Client: A lone tryptophan marks this site on a bacterial protein, the hypervirulence associated protein TUDOR domain-containing protein.

The target sequence is MTKNLKKGDQVEWNSPQGEVKGTVEKKLTEPTDIKGHHVAASQDNPEYLVESDKTGKEAAHHPESLTKIDED

The starting nanobody, numbered sequentially, is EVQLVESGGGLVQPGGSLRLSCAASGRTSSRAGFGWFRQAPGKGRELVASIEPFPYYTYYPDSVEGRFTISRDNAKRMVYLQMNSLRAEDTAVYYCAAFMNGGGGQQQVYWGQGTQVTVSS

In silico complex, binder last:
């Protein structure tokens, strides 16, 4: 798992509906709120805002919860 | 490891309601997704409600949309399924499942033992 994902990177995570694929939108390095829930991101503990390719909805994930999809 | 125990199943008449509970113990993550699945005799296991990993969007298939509601209480480590307007075709064993994500692409799914729901006149 990497803390160095960038905007546009393809990622996936596990959900009850199966593996969900998404696109990294932003690295979060400061506290923020997503859908009314607090995200305690910092430079030492960043999180990533991602958008589901299936639904278009945004989510925030710890780097260790995401798997980067590499085609090469 | 995670242990899940379902409860609240039983016999109910069509149009009735039941609430299922799922108690989670062990090393769960607040960011875990949870799902309720059901399996009728001779059929495959089917998802009927889910809570996605953060920020906890819920999803339902059309067959139960508007009748079933999943919820979670992270402080109590409980997941619930409220089932209203029950129909005979809802008869099945209902399973709670936890969907954990780990580093290196490792994904782990933990299942409960199941609770029987029977909808019959």
């Amino acid at each position: 798992m990497t803390k160095n994902l960038k905007k546009g990177d393809q990622v996936e995570w596990n959900s009850p509906q199966g593996e969900v694929k998404g696109t990294v939108e932003k690295k979060l390095t400061e506290p923020t709120d997503i859908k009314g829930h607090h995200v305690a991101a910092s430079q030492d503990n960043p999180e990533y805002l991602v958008e589901s390719d299936k639904t278009g909805k945004e989510a925030a994930h710890h780097p260790e919860s995401l798997t980067k999809i590499d085609e090469d | 490891e995670v242990q899940l125990v379902e409860s609240g199943g039983g016999l109910v008449q069509p149009g009735g309601s039941l609430r299922l509970s799922c108690a989670a113990s062990g090393r769960t993550s607040s960011r875990a997704g949870f799902g309720w699945f059901r399996q009728a005799p001779g059929k495959g296991r089917e998802l009927v409600a889910s809570i996605e990993p953060f920020p906890y969007y819920t999803y339902y298939p059309d067959s139960v949309e508007g009748r079933f509601t999943i919820s979670r209480d992270n402080a109590k480590r409980m997941v619930y399924l409220q089932m209203n307007s029950l129909r005979a075709e809802d008869t099945a064993v209902y399973y709670c499942a936890a969907f954990m994500n780990g580093g290196g692409g490792q994904q782990q799914v933990y299942w409960g033992q199941g609770t029987q729901v029977t909808v019959s006149s």

Consultant: None of these binders has been made or assayed, so all structures and outcomes are predictions. Each mutant is compared with the reference, the best design so far.

Client: Take glutamate in place of binder Phe54, proline in place of Tyr57 and asparagine in place of Val109. Phe54 packs against target Ile34, His37, Val39 and Ala60; Tyr57 meets Lys35, Lys57 and the Glu58 backbone; Val109 grazes Asn14.

Consultant: The modelled interface improves, making this the reference. Glu54 keeps target His37 and bonds backbone to backbone with Ala60, Pro57 rests on Lys57 and Ala59, and Asn109 hydrogen-bonds to Asn14. The new bonds may help, but no mutation is isolated.

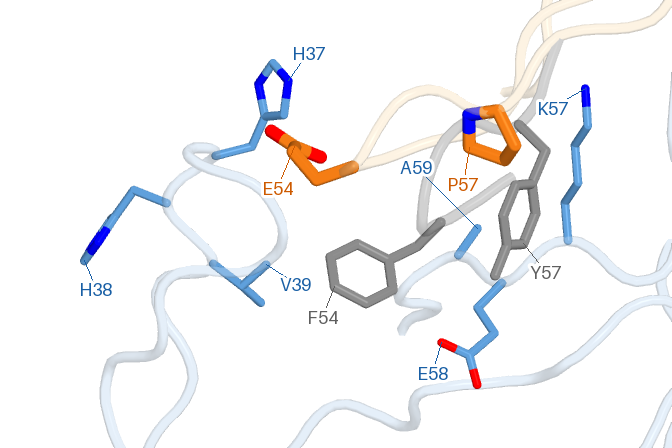
Glu54 and Pro57 near target His37, Val39, Lys57 and Ala59, with old side chains gray, new ones orange and target residues blue. Dashes in these pictures mark polar contacts in a single prediction; the text follows the consensus of the predictions, so the two can differ.

Client: What about glutamate in place of Pro55, valine in place of Pro57 and phenylalanine in place of Tyr59? Pro55 contacts target Ile34, Lys35 and His37; Tyr59 contacts Gln17.

Consultant: The modelled interface deteriorates, and no reliable pose emerges. Losing two prolines may loosen CDR2.

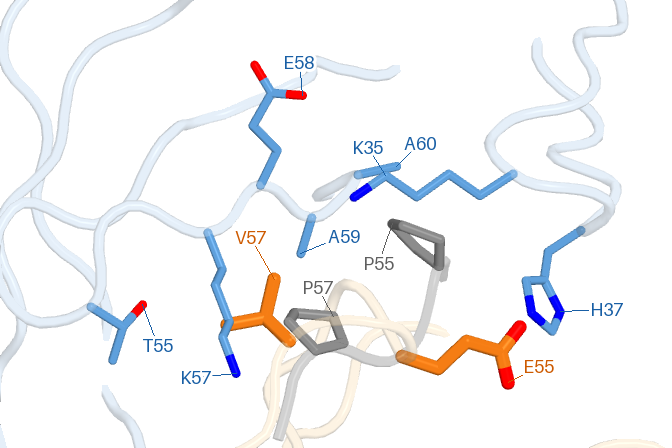
Glu55 and Val57 near target Lys35, His37 and Lys57.

Client: And histidine in place of Tyr56, tyrosine in place of Pro57 and asparagine in place of Gly102? Tyr56 leans on target His37, Pro57 on Lys57 and Ala59; Gly102 lacks steady contacts.

Consultant: It deteriorates sharply, with no dependable pose. The starting design accommodates Tyr57, so suspicion leans toward the other mutations.

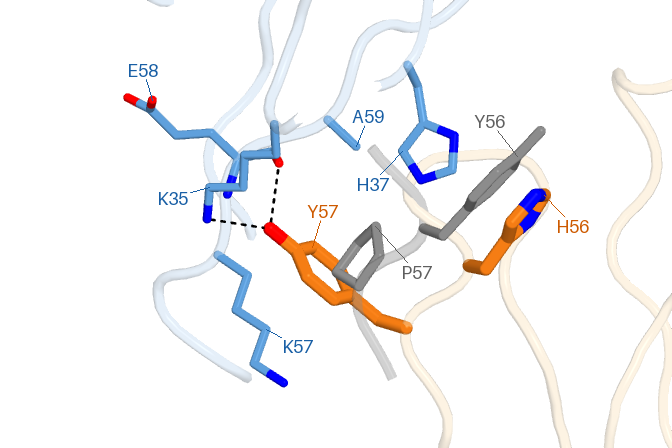
Tyr57 and His56 near target His37 and Lys57.

Client: Consider methionine in place of Glu54, beside target His37; phenylalanine in place of Tyr59, against Gln17; and glycine in place of Asn101, which bonds to the Ser65 backbone.

Consultant: The modelled interface deteriorates. Met54 adds packing on target His38 and Val39, and Phe59 retains Gln17, but Gly101 loses its hydrogen bond, possibly outweighing the gain.

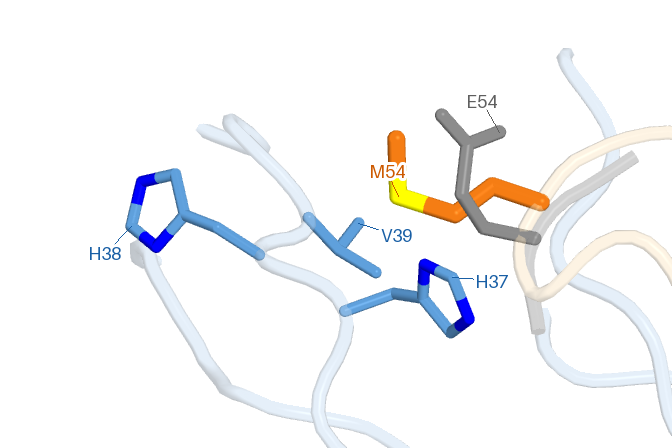
Met54 near target His37, His38 and Val39.

Client: How about isoleucine in place of Thr58, whose backbone bonds to target Lys57, and arginine in place of Gln108, which brushes Asn14?

Consultant: Here the modelled interface deteriorates. Arg108 still only brushes the target, while Ile58 loses steady contact and Glu54 loses its bond to target Ala60. CDR2 may sit less snugly along that strand.

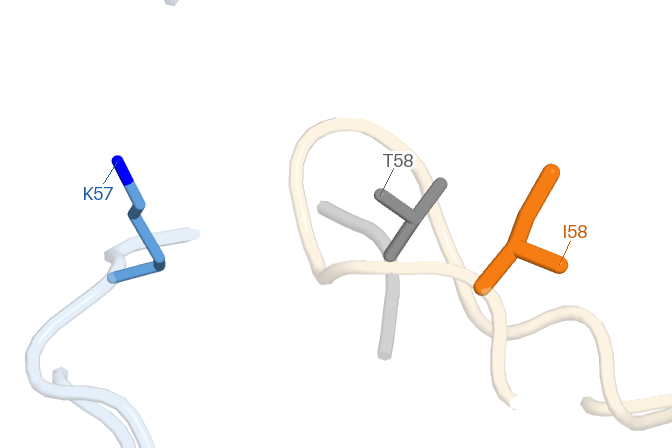
Ile58 near target Lys57.

Client: Take aspartate in place of Glu52, isoleucine in place of Pro53 and tyrosine in place of Phe99. Glu52 hydrogen-bonds to target Trp13, Pro53 touches His61, and Phe99 covers Asn14, Ser15 and Pro16.

Consultant: The modelled interface deteriorates badly, without a credible pose. Aspartate might fall short of its partner, or the added hydroxyl might crowd the target loop.

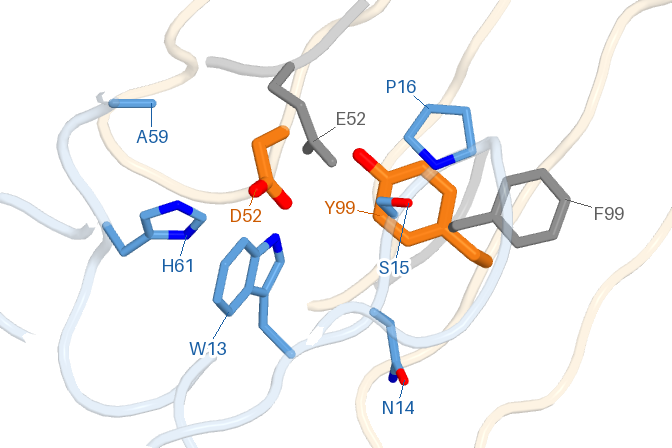
Tyr99 and Asp52 near target Trp13 through Pro16.

Client: What of threonine alone in place of Tyr56, which packs against target His37?

Consultant: A large deterioration follows, with no trustworthy pose. This isolates Tyr56: a small branched side chain probably cannot replace its ring against the histidine.

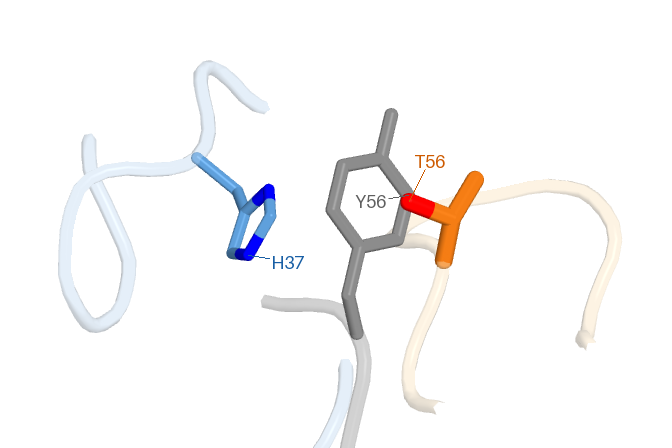
Thr56 near target His37.

Client: Consider leucine in place of Arg31, leucine in place of Met100 and arginine in place of Gln106. Arg31 touches target His62 and salt-bridges Glu64, Met100's backbone bonds to Asn14, and Gln106 has no steady partner.

Consultant: The modelled interface holds about level, and the reference stays. Leu100 keeps the backbone bond. The salt bridge goes, but binder Ser29 and Ser30 gain backbone bonds to target His62 and Ser65, perhaps compensating.

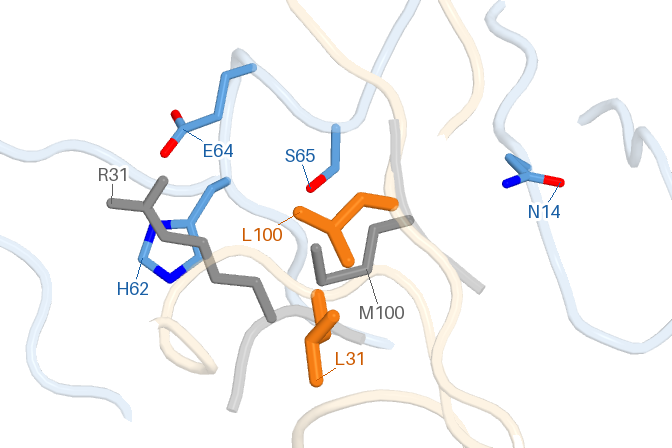
Leu31 and Leu100 near target Asn14, His62 and Glu64.

Client: And arginine in place of binder Gly35, which just reaches target Pro16?

Consultant: The modelled interface deteriorates severely, leaving no convincing pose. There is probably no room for a long, charged side chain.

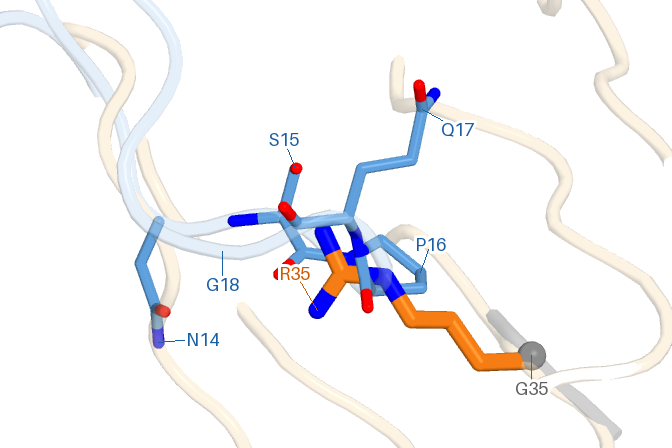
Arg35 near target Ser15, Pro16 and Gln17.

Client: What about tyrosine in place of Pro55, against target Ile34, Lys35 and His37, with threonine in place of Tyr56, also against His37?

Consultant: It deteriorates heavily, and placement is uncertain. Thr56 does that alone, so this says little about Tyr55.

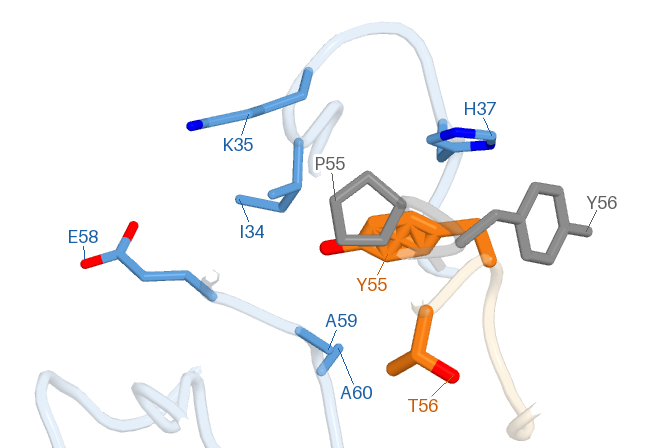
Tyr55 and Thr56 near target Ile34, Lys35 and His37.

Client: Take phenylalanine in place of Glu54, which meets target His37 and Ala60, and lysine in place of Asn101, bonded to the Ser65 backbone.

Consultant: The modelled interface deteriorates greatly, with no reliable pose. Phe54 undoes part of the earlier gain, perhaps, but its effect cannot be separated from Lys101's.

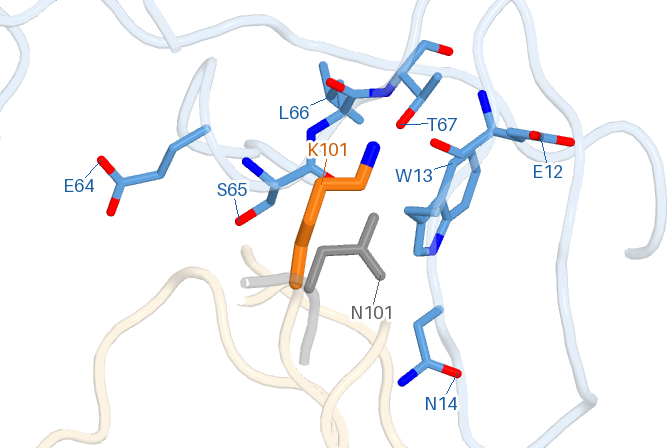
Lys101 near target Glu64, Ser65 and Leu66.

Client: How about valine in place of Pro53, which rests on target His61?

Consultant: The modelled interface improves, and this becomes the reference. Val53 keeps target His61; Glu54 trades His37 for Val39, and Pro55 gains Ala59. A compact residue without proline's ring may let CDR2 settle better.

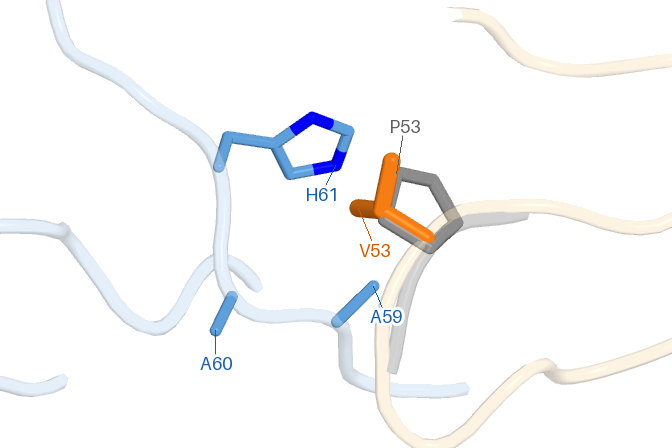
Val53 near target Ala59, Ala60 and His61.

Client: Consider histidine in place of binder Phe34, at the edge of target Pro16, and tyrosine in place of Val53, against His61.

Consultant: A steep deterioration results, and no dependable pose. Tyrosine may be too bulky, or histidine may disturb packing within the nanobody.

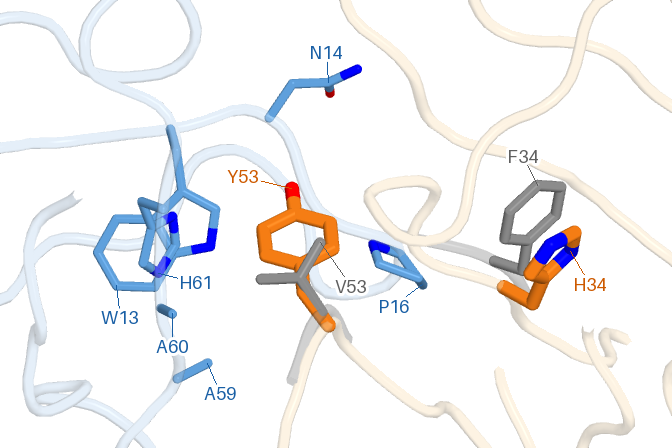
Tyr53 and His34 near target Pro16 and His61.

Client: And phenylalanine in place of Tyr56, on target His37, with tryptophan in place of Phe99, over Asn14 through Pro16?

Consultant: The modelled interface deteriorates drastically, without a credible pose. Both stay aromatic, so the missing hydroxyl or the larger ring could matter.

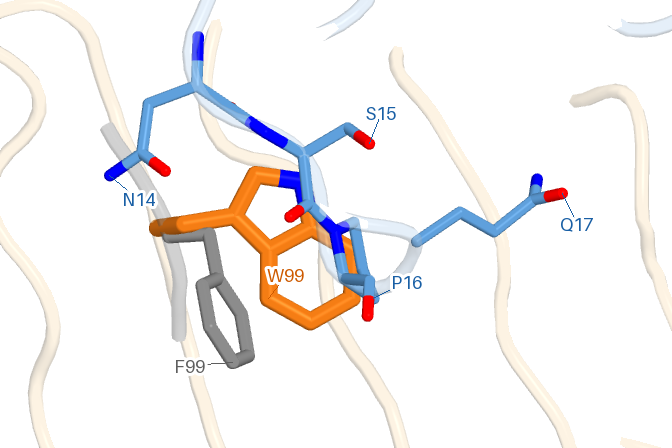
Trp99 near target Asn14, Ser15 and Pro16.

Client: Take arginine in place of Asn101, which meets target Ser65, and tyrosine in place of Gln107, which touches Asn14.

Consultant: The modelled interface improves, giving a new reference. Arg101 bonds to the target's Glu64 and Leu66 backbones. Tyr107 hydrogen-bonds to Glu12 and packs on Trp13, Asn14 and Glu19. Longer reach and a broad ring plausibly share the credit.

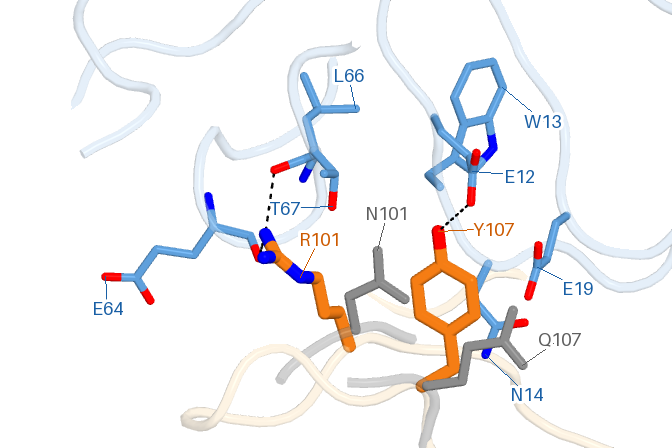
Arg101 and Tyr107 near target Glu12, Trp13, Glu64 and Leu66.

Client: What about serine in place of Arg31, asparagine in place of Tyr59 and threonine in place of Tyr107? Arg31 holds target His62 and Glu64, Tyr59 touches Gln17, and Tyr107 spans Glu12 through Asn14, plus Glu19.

Consultant: The modelled interface deteriorates. Ser31 and Asn59 make only glancing contact, and Thr107 just bonds to target Glu19. Arg101 swaps its backbone bonds for Trp13 packing and a Glu19 salt bridge. Three smaller side chains probably cover too little.

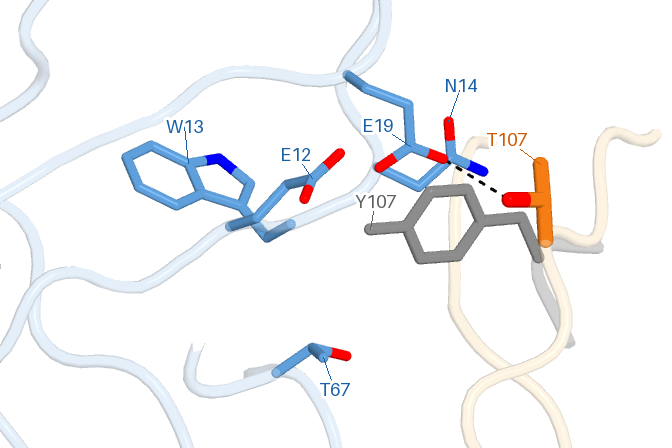
Thr107 near target Glu12, Trp13 and Glu19.

Client: Consider leucine in place of Arg31, partner to target His62 and Glu64, and threonine in place of Gln106, which lacks steady contacts.

Consultant: It deteriorates markedly, with no trustworthy pose. Leu31 is tolerated in the earlier combination, so the lost salt bridge alone is an incomplete explanation.

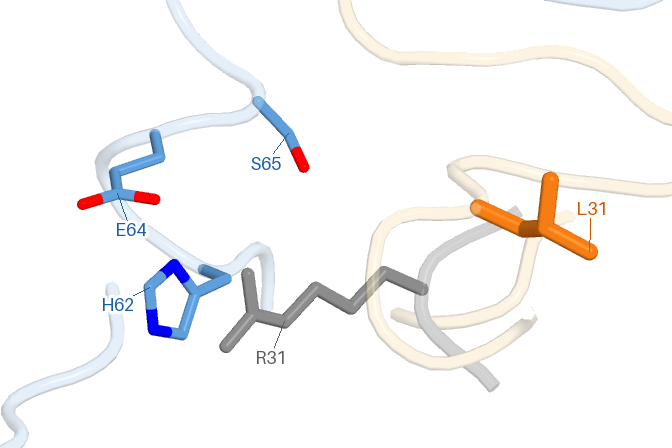
Leu31 near target His62, Glu64 and Ser65.

Client: And serine in place of Gly33, which grazes target Pro16?

Consultant: The modelled interface is essentially unchanged, so the reference stands. Ser33 and binder Phe37 now pack on target Pro16, while binder Ser50 loses its bond to Gln17, possibly an even trade.

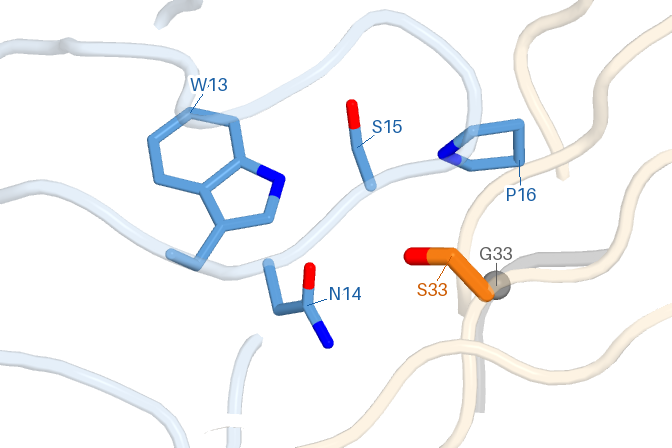
Ser33 near target Ser15 and Pro16.

Client: Take methionine in place of Val53, on target His61; glycine in place of Pro57, on Lys57 and Ala59; and isoleucine in place of Tyr107, around Trp13.

Consultant: The modelled interface deteriorates sharply, with no convincing pose. A floppier CDR2 and the lost aromatic ring could both contribute.

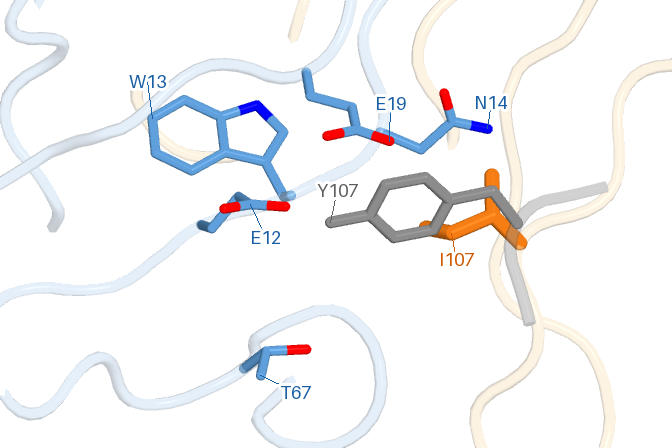
Ile107 near target Glu12, Trp13 and Glu19.

Client: Which design comes out best?

Consultant: The one carrying Val53, Glu54, Pro57, Arg101, Tyr107 and Asn109. Its modelled interface improves greatly on the start, though confidence in it is only moderate.

Its sequence is EVQLVESGGGLVQPGGSLRLSCAASGRTSSRAGFGWFRQAPGKGRELVASIEVEPYPTYYPDSVEGRFTISRDNAKRMVYLQMNSLRAEDTAVYYCAAFMRGGGGQYQNYWGQGTQVTVSS

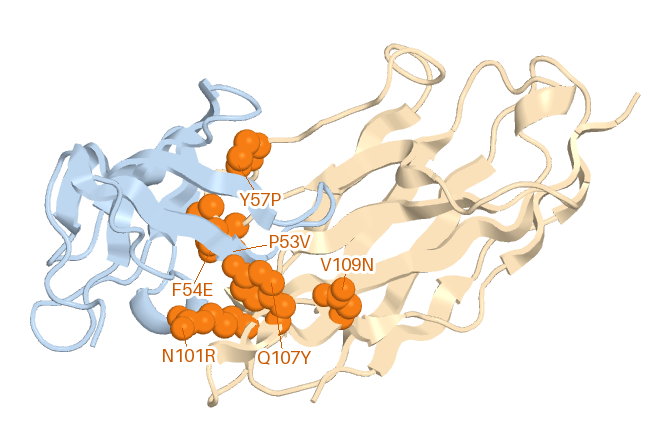
The final complex, with target pale blue, binder pale orange and side chains that differ from the start as orange spheres.

Client: What does this target want from a binder?

Consultant: In CDR2, the predictions favor Tyr56 against target His37, compact Val53 against His61, and backbone bonds from Glu54 and Thr58 to target Ala60 and Lys57, with prolines at binder positions 55 and 57. Glu52 supplies a hydrogen bond to target Trp13.

In CDR3, they favor Phe99 over target Asn14 through Pro16, aromatic Tyr107 beside Trp13, long Arg101 reaching the Glu64 and Leu66 backbones, and polar Asn109 at Asn14. In CDR1, Arg31 pairs with target Glu64, though it is sometimes dispensable.

Most of these preferences rest on combined mutations. The clearest things to avoid, each isolated by a single mutation, are threonine in place of binder Tyr56 and arginine in place of binder Gly35.